# Nanobody design against the YubB ferredoxin-like domain: a review of the interface

## The starting design and how it sits

The target is the YubB ferredoxin-like domain-containing protein from Pontiella desulfatans; the sequence used may be one domain of it.

Target sequence: MPNHCNNEVTLHCRTEEIALRIKAHLAGKESLFDFTSLLPTPEELLESTDDPEVNARRIAQYGHDGWYDWRVANWGTKWNSYDCTLDDSNIRNGRLNYCFLTAWCPPEGICRKLKEYITAHALDIDVSWFYYEPMNGIRGHLEQEVGHGESRNQNA

The binder is a nanobody, a single antibody domain that contacts its target mainly through three loops, CDR1, CDR2 and CDR3.

Starting binder sequence: QVQLQESGGGLVQAGGSLRLSCAASGSTLRISDMGWYRQAPGKEREFVAGISDLGYTDYADSVKGRFTISRDNDTVYLQMNSLKPEDTAVYYCAALQPLGYSPEDRKIYWGQGTQVTVSS

Co-folded model of the target and the binder:
Amino acid sequence: MPNHCNNEVTLHCRTEEIALRIKAHLAGKESLFDFTSLLPTPEELLESTDDPEVNARRIAQYGHDGWYDWRVANWGTKWNSYDCTLDDSNIRNGRLNYCFLTAWCPPEGICRKLKEYITAHALDIDVSWFYYEPMNGIRGHLEQEVGHGESRNQNA
Amino acid sequence: QVQLQESGGGLVQAGGSLRLSCAASGSTLRISDMGWYRQAPGKEREFVAGISDLGYTDYADSVKGRFTISRDNDTVYLQMNSLKPEDTAVYYCAALQPLGYSPEDRKIYWGQGTQVTVSS
Repeated sequence: MPNHCNNEVTLHCRTEEIALRIKAHLAGKESLFDFTSLLPTPEELLESTDDPEVNARRIAQYGHDGWYDWRVANWGTKWNSYDCTLDDSNIRNGRLNYCFLTAWCPPEGICRKLKEYITAHALDIDVSWFYYEPMNGIRGHLEQEVGHGESRNQNA
Repeated sequence: QVQLQESGGGLVQAGGSLRLSCAASGSTLRISDMGWYRQAPGKEREFVAGISDLGYTDYADSVKGRFTISRDNDTVYLQMNSLKPEDTAVYYCAALQPLGYSPEDRKIYWGQGTQVTVSS
């Protein structure tokens, strides 16, 4: 334990230039698909303390007094993507395919932040996000947004 | 620092039920995942069931549908129904404490084990 949830994220970008831009944005210090690039953990929360006044202030400001609970609440999972691989062999046609692991479950908060980033920067990208946890046979997709480009809701 | 106290093991006839519990104490640091492993004589320790602090669960195929893991804060339970002689083993409670931001930065604590014996 923990269980490793497999995530397969395909980005269908309108152009190679858009694919190069999002690829560069997602690549971070820890991964090719770095959750910190989309939603960084507040730096103050990365260092634990036992000072109750500091912890009360952090809870008031961030809702949590440490990185663990903050990431669970905001990322939907405790660790950044791990064992991440990227297939960009078809980047000229705007396609990027990421595969990575997360603890127990897909990082629903990160999926939401990716879609918000795409919207905020007017990028023409369709996101397909499948997850699968093989020991429990749990599989599914994270909901696709409608209304940006010609994306279709293929999963009802 | 983290101490795990198991209870609930014993001798039971095949088809019977047992409920194991395990309480974690001795640290103010976060306990994230908890679970149960088992080891029969001459065999490797094997995963039985795990539960995250959000309530996500996982089970070994050999116990699915018969065992149910549950959790209340830092106490984990294993309800074992329809027990079979092959379930006979020492059952170990496990708790994971994340020490840093990556999967490698963690500490796993183990209980002393509790014997479960299922007679035919």

Binder residues are numbered sequentially along this chain, not by an antibody scheme. Every complex described here is a computer model, and each effect on binding is a prediction made by scoring those modelled interfaces, not a laboratory measurement.

The nanobody sits on a surface rich in aromatic side chains. Target residues Trp67, Tyr68, Trp79, Tyr82 and Trp104 provide broad rings, Met1 and Met135 add greasy contacts, and Lys78 places a positive charge among them. In CDR1, binder Arg30 forms a salt bridge with target Asp69 and lies against Tyr68. Binder Ser32 hydrogen-bonds to Lys78, while binder Asp33 pairs with the same lysine and also hydrogen-bonds to Trp104.

CDR2 covers the side near Trp104, Asn136 and Met135. Binder Asp53 hydrogen-bonds to Tyr68, Leu54 rests on Val72, and Tyr56 lies against Trp104 and Cys105. CDR3 reaches the other side: binder Pro98 meets Trp67 and Tyr68, Tyr101 meets Leu46, Trp67 and Arg71, and Pro103 meets Trp79 and Tyr82.

## Around Trp79 and Met135

The first mutant carries p.Arg106Ser, late in CDR3. The arginine is long and positively charged, yet it makes only light contact with target Met1, Pro2 and Trp79. With serine there, the modelled interface improves, and this mutant becomes the best design so far. Ser106 keeps just a light touch on Trp79. A likely reason is that a bulky charged side chain with no charged partner gains little beside these mostly nonpolar neighbours, so a small polar one suits the spot better.

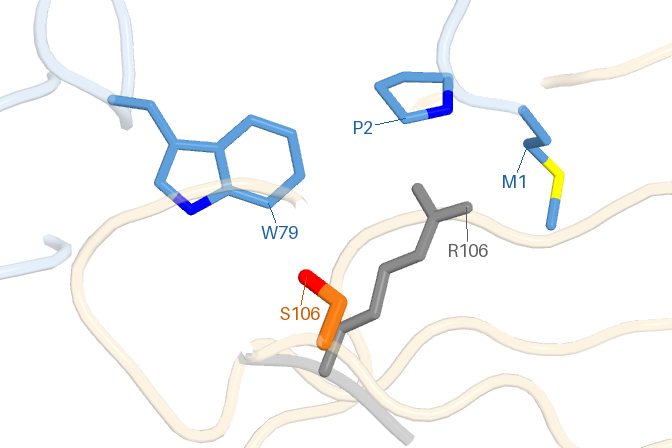
Close-up of p.Arg106Ser, with the old side chain in gray, the new one in orange and target residues Met1, Pro2 and Trp79 in blue. Here and below, any dashes link polar atoms that lie close in one sampled model; the description keeps to bonds found in a majority of the models.

The next mutant adds p.Asp58Ala in CDR2. Asp58 hydrogen-bonds to target Asn3 and touches Trp104 and Met135, but its negative charge also lies close to that of target Glu133. The swap brings a further predicted gain and is carried forward. Ala58 still meets Asn3 and Met135, though it gives up the hydrogen bond and the contact with Trp104. Elsewhere, binder Ser106 now sits more firmly against Trp79. Relief from the repulsion between two acids plausibly outweighs the lost hydrogen bond.

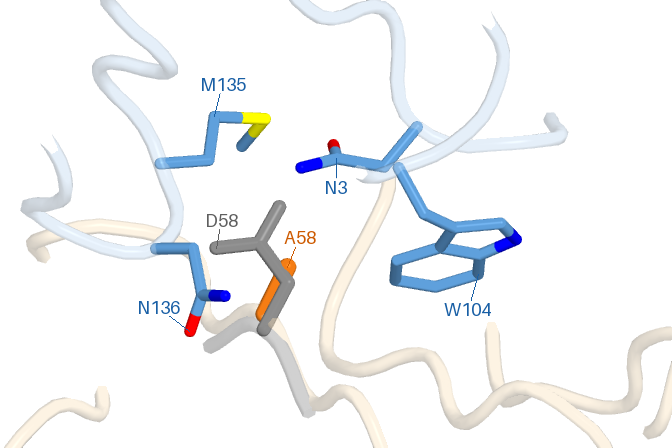
Close-up of p.Asp58Ala, with target residues Asn3, Trp104, Met135 and Asn136.

## Tyr68, Lys78 and the edge of CDR2

In the following mutant the swap is p.Ser32Asp, in CDR1. Ser32 rests on target Tyr68 and hydrogen-bonds to Lys78. Here the modelled interface deteriorates, so the serine stays. On paper the aspartate looks well placed: it forms a salt bridge with Lys78, hydrogen-bonds to Tyr68 and touches both. The only listed loss is the contact between binder Ser106 and Trp79, some way off. The contacts therefore don't explain the result, which is a useful warning that an added salt bridge need not bring a predicted gain.

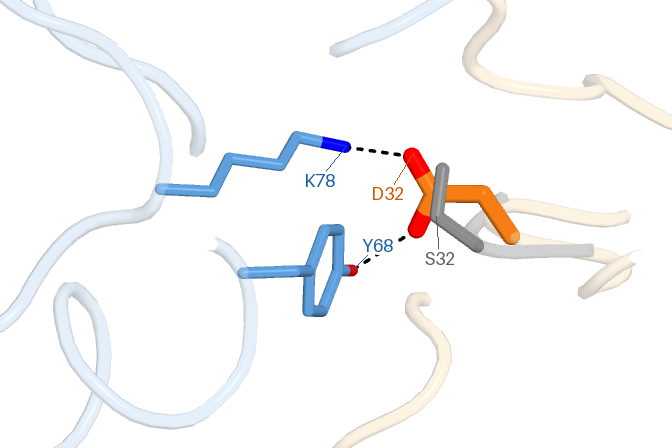
Close-up of p.Ser32Asp, with target residues Tyr68 and Lys78.

Position 58 comes up again with p.Ala58Leu. In the best design so far, Ala58 makes small contacts with target Asn3 and Met135. The larger side chain brings a predicted loss, and alanine is kept. Leu58 reaches Asn3, Met135 and also Trp104, but binder Phe47 loses its contact with Met135 and Ser106 loses its contact with Trp79. Size is the likely problem: leucine is as uncharged as alanine, but it appears to need more room than this edge offers without disturbing its neighbours.

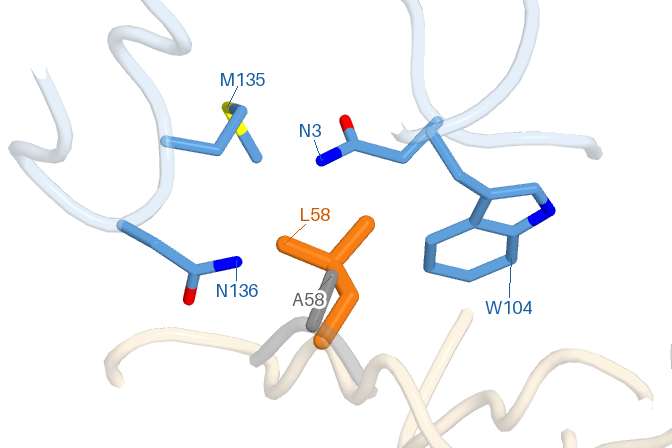
Close-up of p.Ala58Leu, with target residues Asn3, Trp104, Met135 and Asn136.

The next mutant makes two swaps at once, p.Tyr59Leu in CDR2 and p.Pro98Asp in CDR3. Tyr59 only grazes target Met135, while Pro98 lies against Tyr68. Together they improve the modelled interface, and both are carried forward. Leu59 touches Met135 as lightly as the tyrosine did. Asp98 changes more: it forms a salt bridge with Lys78 and contacts Trp67 and Trp79. That new charge pairing is a tempting explanation, but this mutant cannot show which swap earns the gain, or whether both do.

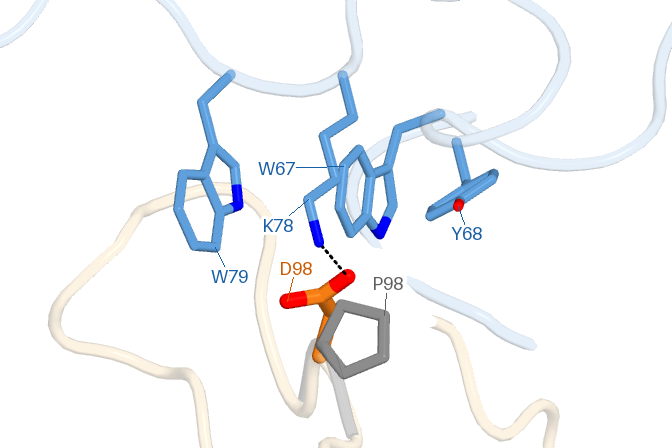
Close-up of p.Pro98Asp, with target residues Trp67, Tyr68, Lys78 and Trp79.

## From Lys78 across to Trp67

Back in CDR1, one mutant carries p.Asp33Val. Asp33 is among the busiest residues in the binder: it forms a salt bridge with target Lys78, hydrogen-bonds to Trp104 and touches Met1 and Pro2. The swap causes a large predicted loss, and aspartate remains. Val33 still rests on Met1 and Trp104 but can make neither the salt bridge nor the side-chain hydrogen bond. Binder Ala58 and Ser106 also lose contacts, with Asn3 and Trp79 respectively. The simplest inference is that nonpolar contact cannot stand in for a negative charge facing Lys78.

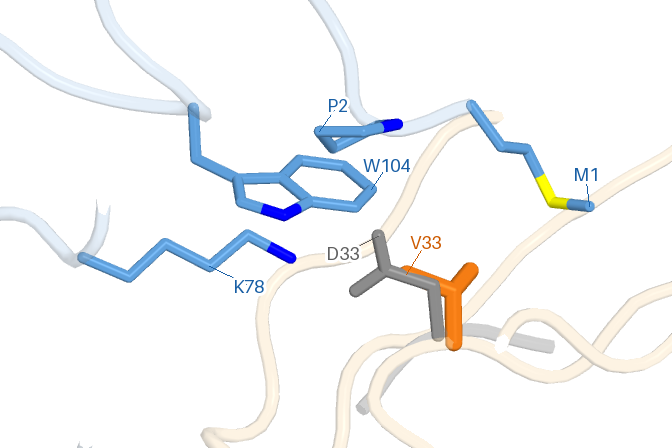
Close-up of p.Asp33Val, with target residues Met1, Pro2, Lys78 and Trp104.

At position 59, now leucine, the swap is p.Leu59Met. The leucine has only a faint contact with target Met135. The predicted effect is about neutral, and leucine is retained. Met59 lightly touches Met135 and Asn136, so one flexible nonpolar side chain replaces another at the rim with little consequence. That fits a position with few contacts to lose.

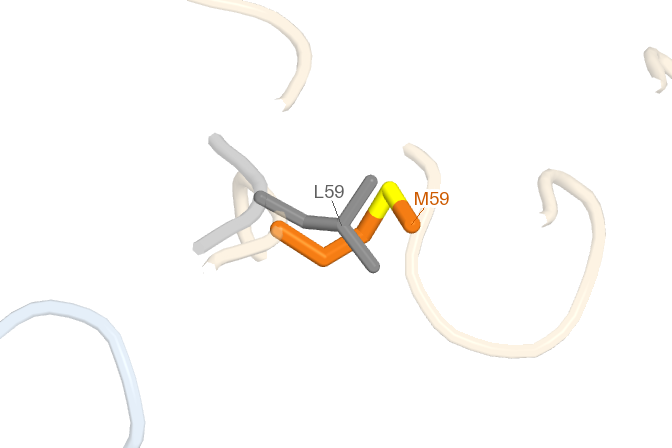
Close-up of p.Leu59Met, where no target residue is close enough to be drawn.

Another mutant replaces the recently introduced acid in CDR3, with p.Asp98Trp. Asp98 pairs with target Lys78 and lies against Trp67 and Trp79. The modelled interface deteriorates sharply, so aspartate is kept. Trp98 contacts Trp67 and Tyr68, while the salt bridge and the contact with Trp79 disappear. Although aromatic rings often stack well on one another, the bulk of tryptophan is probably hard to accommodate here.

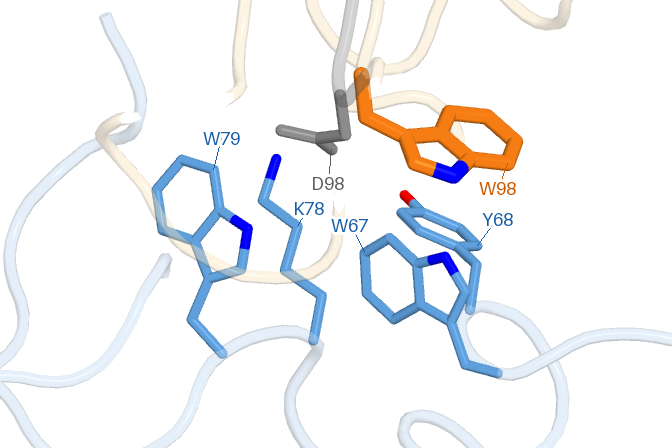
Close-up of p.Asp98Trp, with target residues Trp67, Tyr68, Lys78 and Trp79.

## Along CDR2 and the CDR3 loop

The CDR2 swap p.Thr57Ile replaces a small polar side chain with a larger nonpolar one. Thr57 lightly touches target Trp104 and Asn136. The outcome is roughly level with the best design so far, which stays unchanged. In the mutant, the backbone of Ile57 hydrogen-bonds to Asn136. Because that bond comes from the backbone rather than the side chain, it may help explain why the position accepts either residue.

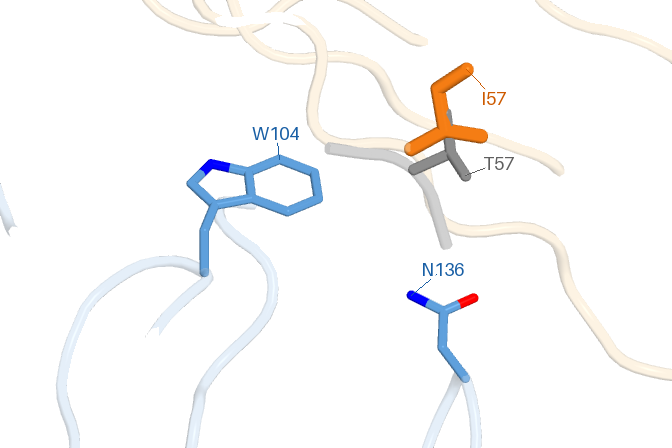
Close-up of p.Thr57Ile, with target residues Trp104 and Asn136.

In CDR3, p.Gly100Phe puts a large ring where there was no side chain at all. Gly100 has only a slight contact with target Trp67. Again there is little predicted change, and glycine stays. Phe100 lightly touches Leu46 and Trp67, and nearby binder Asp98 gains a hydrogen bond to Trp79. The ring seems to find too little surface to earn much from its size.

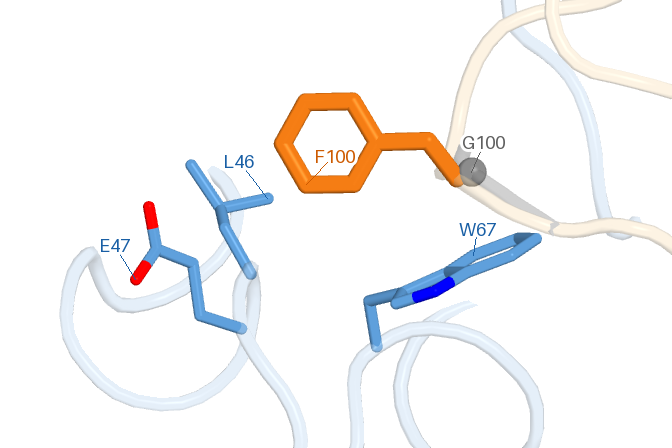
Close-up of p.Gly100Phe, with target residues Leu46, Glu47 and Trp67.

Further along the loop, the swap is p.Pro103Trp. Pro103 rests against target Trp79 and Tyr82. This mutant suffers a large predicted loss, and proline is retained. Trp103 actually touches more of the target, adding Met1, Pro2 and His4 to the original pair. Around it, however, binder Tyr101 loses its contact with Arg71 while its side chain gains a hydrogen bond to the backbone of Leu46, and binder Glu104 comes close to the like-charged Asp83. The extra bulk probably forces the loop into a less favourable arrangement.

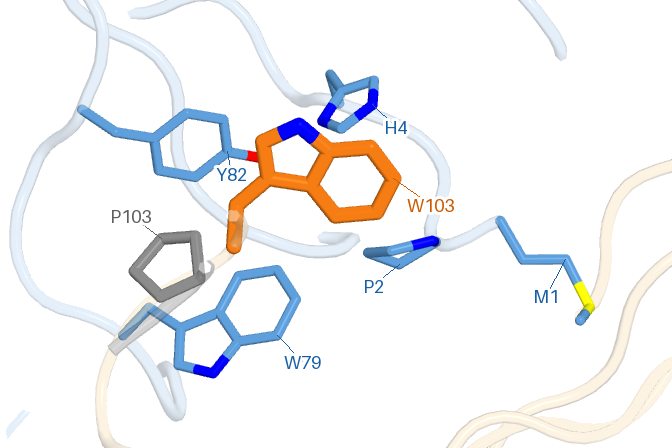
Close-up of p.Pro103Trp, with target residues Met1, Pro2, His4, Trp79 and Tyr82.

The CDR2 swap p.Tyr56Leu removes an aromatic ring. Tyr56 lies against target Trp104 and Cys105. The modelled interface scarcely changes, and the tyrosine is kept. Leu56 still covers Trp104 but loses Cys105, and binder Ala58 loses its contact with Asn3. A nonpolar side chain resting on Trp104 may be enough here, with or without a ring.

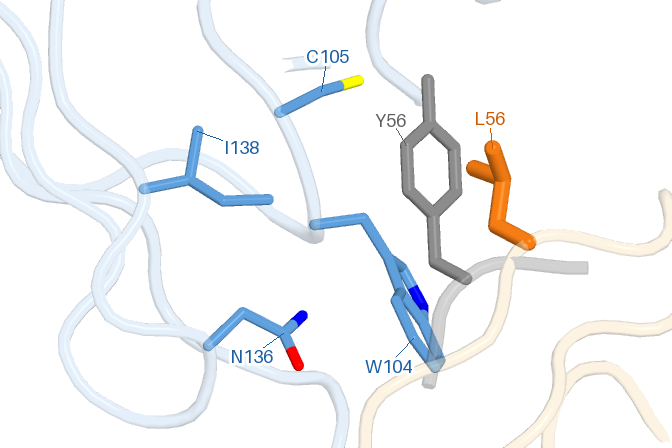
Close-up of p.Tyr56Leu, with target residues Trp104, Cys105, Asn136 and Ile138.

## Lys78 and Trp79 from CDR1 and CDR3

A double mutant combines p.Asp33Gln in CDR1 with p.Leu96Ile in CDR3. Asp33 holds its salt bridge with target Lys78 and its hydrogen bond to Trp104, whereas Leu96 only lightly touches Met1 and Lys78. The pair produces a predicted loss, and neither swap is carried forward. Gln33 hydrogen-bonds to Asn3 and still meets Trp104, but has no charge to offer Lys78; Ile96 rests more fully on Met1. Losing the charge is a plausible cause, in line with p.Asp33Val, although the share due to Ile96 remains unknown.

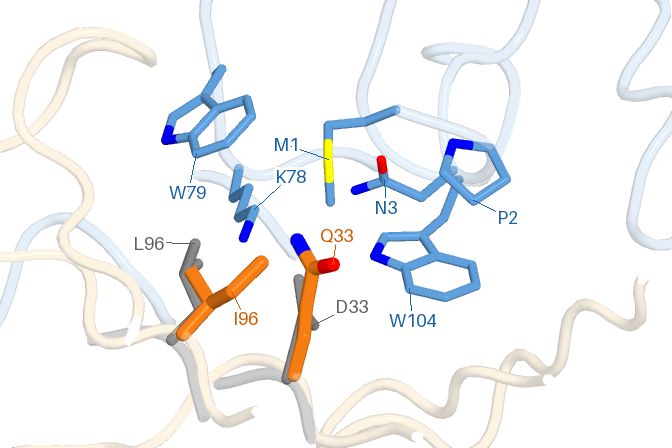
Close-up of p.Asp33Gln and p.Leu96Ile, with target residues Met1, Pro2, Asn3, Lys78, Trp79 and Trp104.

Position 103 returns with p.Pro103Arg. The proline lies against target Trp79 and Tyr82. This time the modelled interface improves, and the arginine is carried forward. Arg103 contacts the same two aromatic residues, while binder Asp98 gains a hydrogen bond to Trp79. A long, flexible, positively charged side chain can sit favourably against aromatic rings, which may be why it suits this place, though the contact changes are too small to settle the matter.

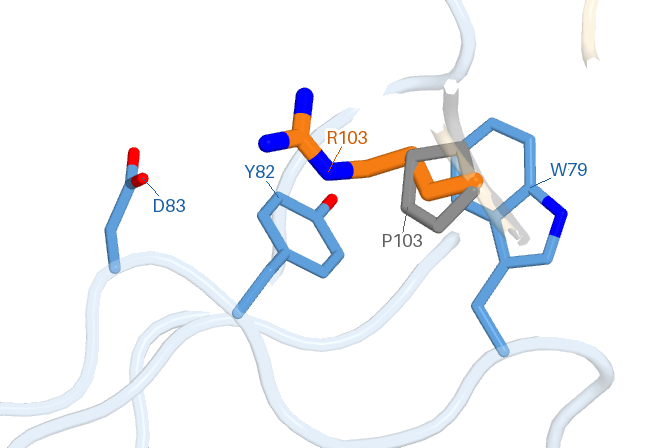
Close-up of p.Pro103Arg, with target residues Trp79, Tyr82 and Asp83.

With Arg103 in place, a mutant carries p.Asp98Pro, restoring the residue that the starting design has there. Asp98 now forms a salt bridge with target Lys78, hydrogen-bonds to Trp79 and also touches Trp67. The prediction is almost unchanged, and aspartate stays. Pro98 meets Trp67 and Tyr68 but has neither polar interaction, and binder Ser106 loses its contact with Trp79. The Asp98 salt bridge therefore looks less decisive than its contacts suggest, at least in this background; compact proline may recover enough through nonpolar contact.

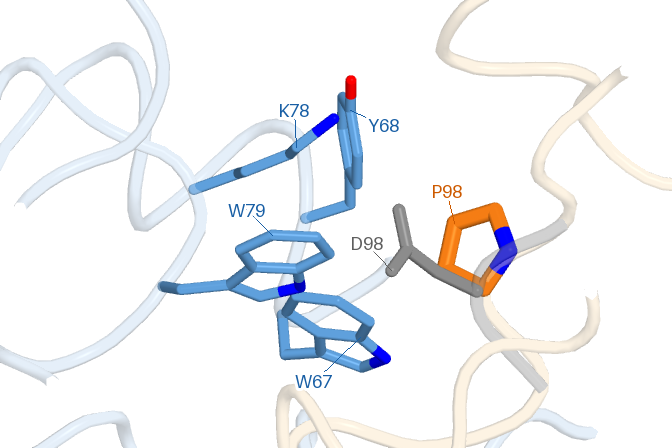
Close-up of p.Asp98Pro, with target residues Trp67, Tyr68, Lys78 and Trp79.

## The final design and what this target wants

The best design overall is the one that gained Arg103. It also carries Ser106, Ala58, Leu59 and Asp98, and shows a large predicted gain over the starting design, with a confidently modelled interface.

Final binder sequence: QVQLQESGGGLVQAGGSLRLSCAASGSTLRISDMGWYRQAPGKEREFVAGISDLGYTALADSVKGRFTISRDNDTVYLQMNSLKPEDTAVYYCAALQDLGYSREDSKIYWGQGTQVTVSS

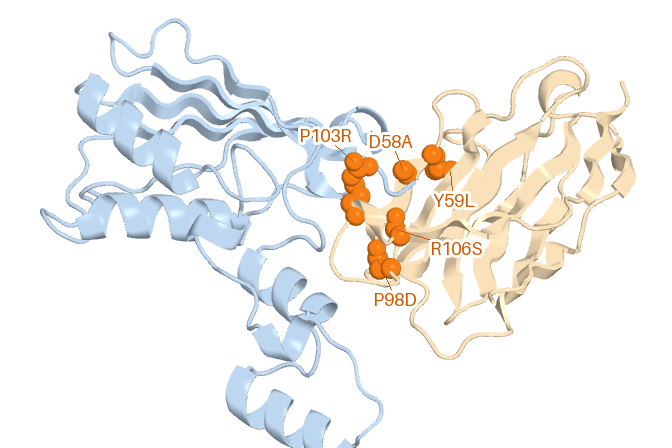
The whole final complex, with the target in pale blue, the binder in pale orange and the side chains that differ from the start as orange spheres.

The predictions favor a binder that keeps a negative charge at position 33, facing target Lys78 and Trp104. Valine there is costly, and glutamine also loses, though only alongside a second swap. Next to it, serine at position 32 is preferred to aspartate, so more acid around Lys78 is not automatically better.

At position 58, beside Asn3 and Met135, the predictions favor a small, uncharged side chain: alanine does better than both aspartate and leucine. At position 103, against Trp79 and Tyr82, arginine is preferred to proline, and tryptophan is best avoided. Position 106 favors small serine over arginine.

Position 98 accepts aspartate or proline about equally in the final background, but not bulky tryptophan. The earlier gain from Leu59 and Asp98 together remains unassigned. Positions 56, 57, 59 and 100 tolerate the single swaps tried, so they offer some freedom but no clear route to improvement.

Arg30, Asp53, Leu54 and Tyr101 also make substantial modelled contacts, but no swap tests them; keeping them is a cautious choice rather than a demonstrated need. The broader lesson is to match charge and size to each spot, and not to assume that a larger side chain or an additional contact will strengthen predicted binding.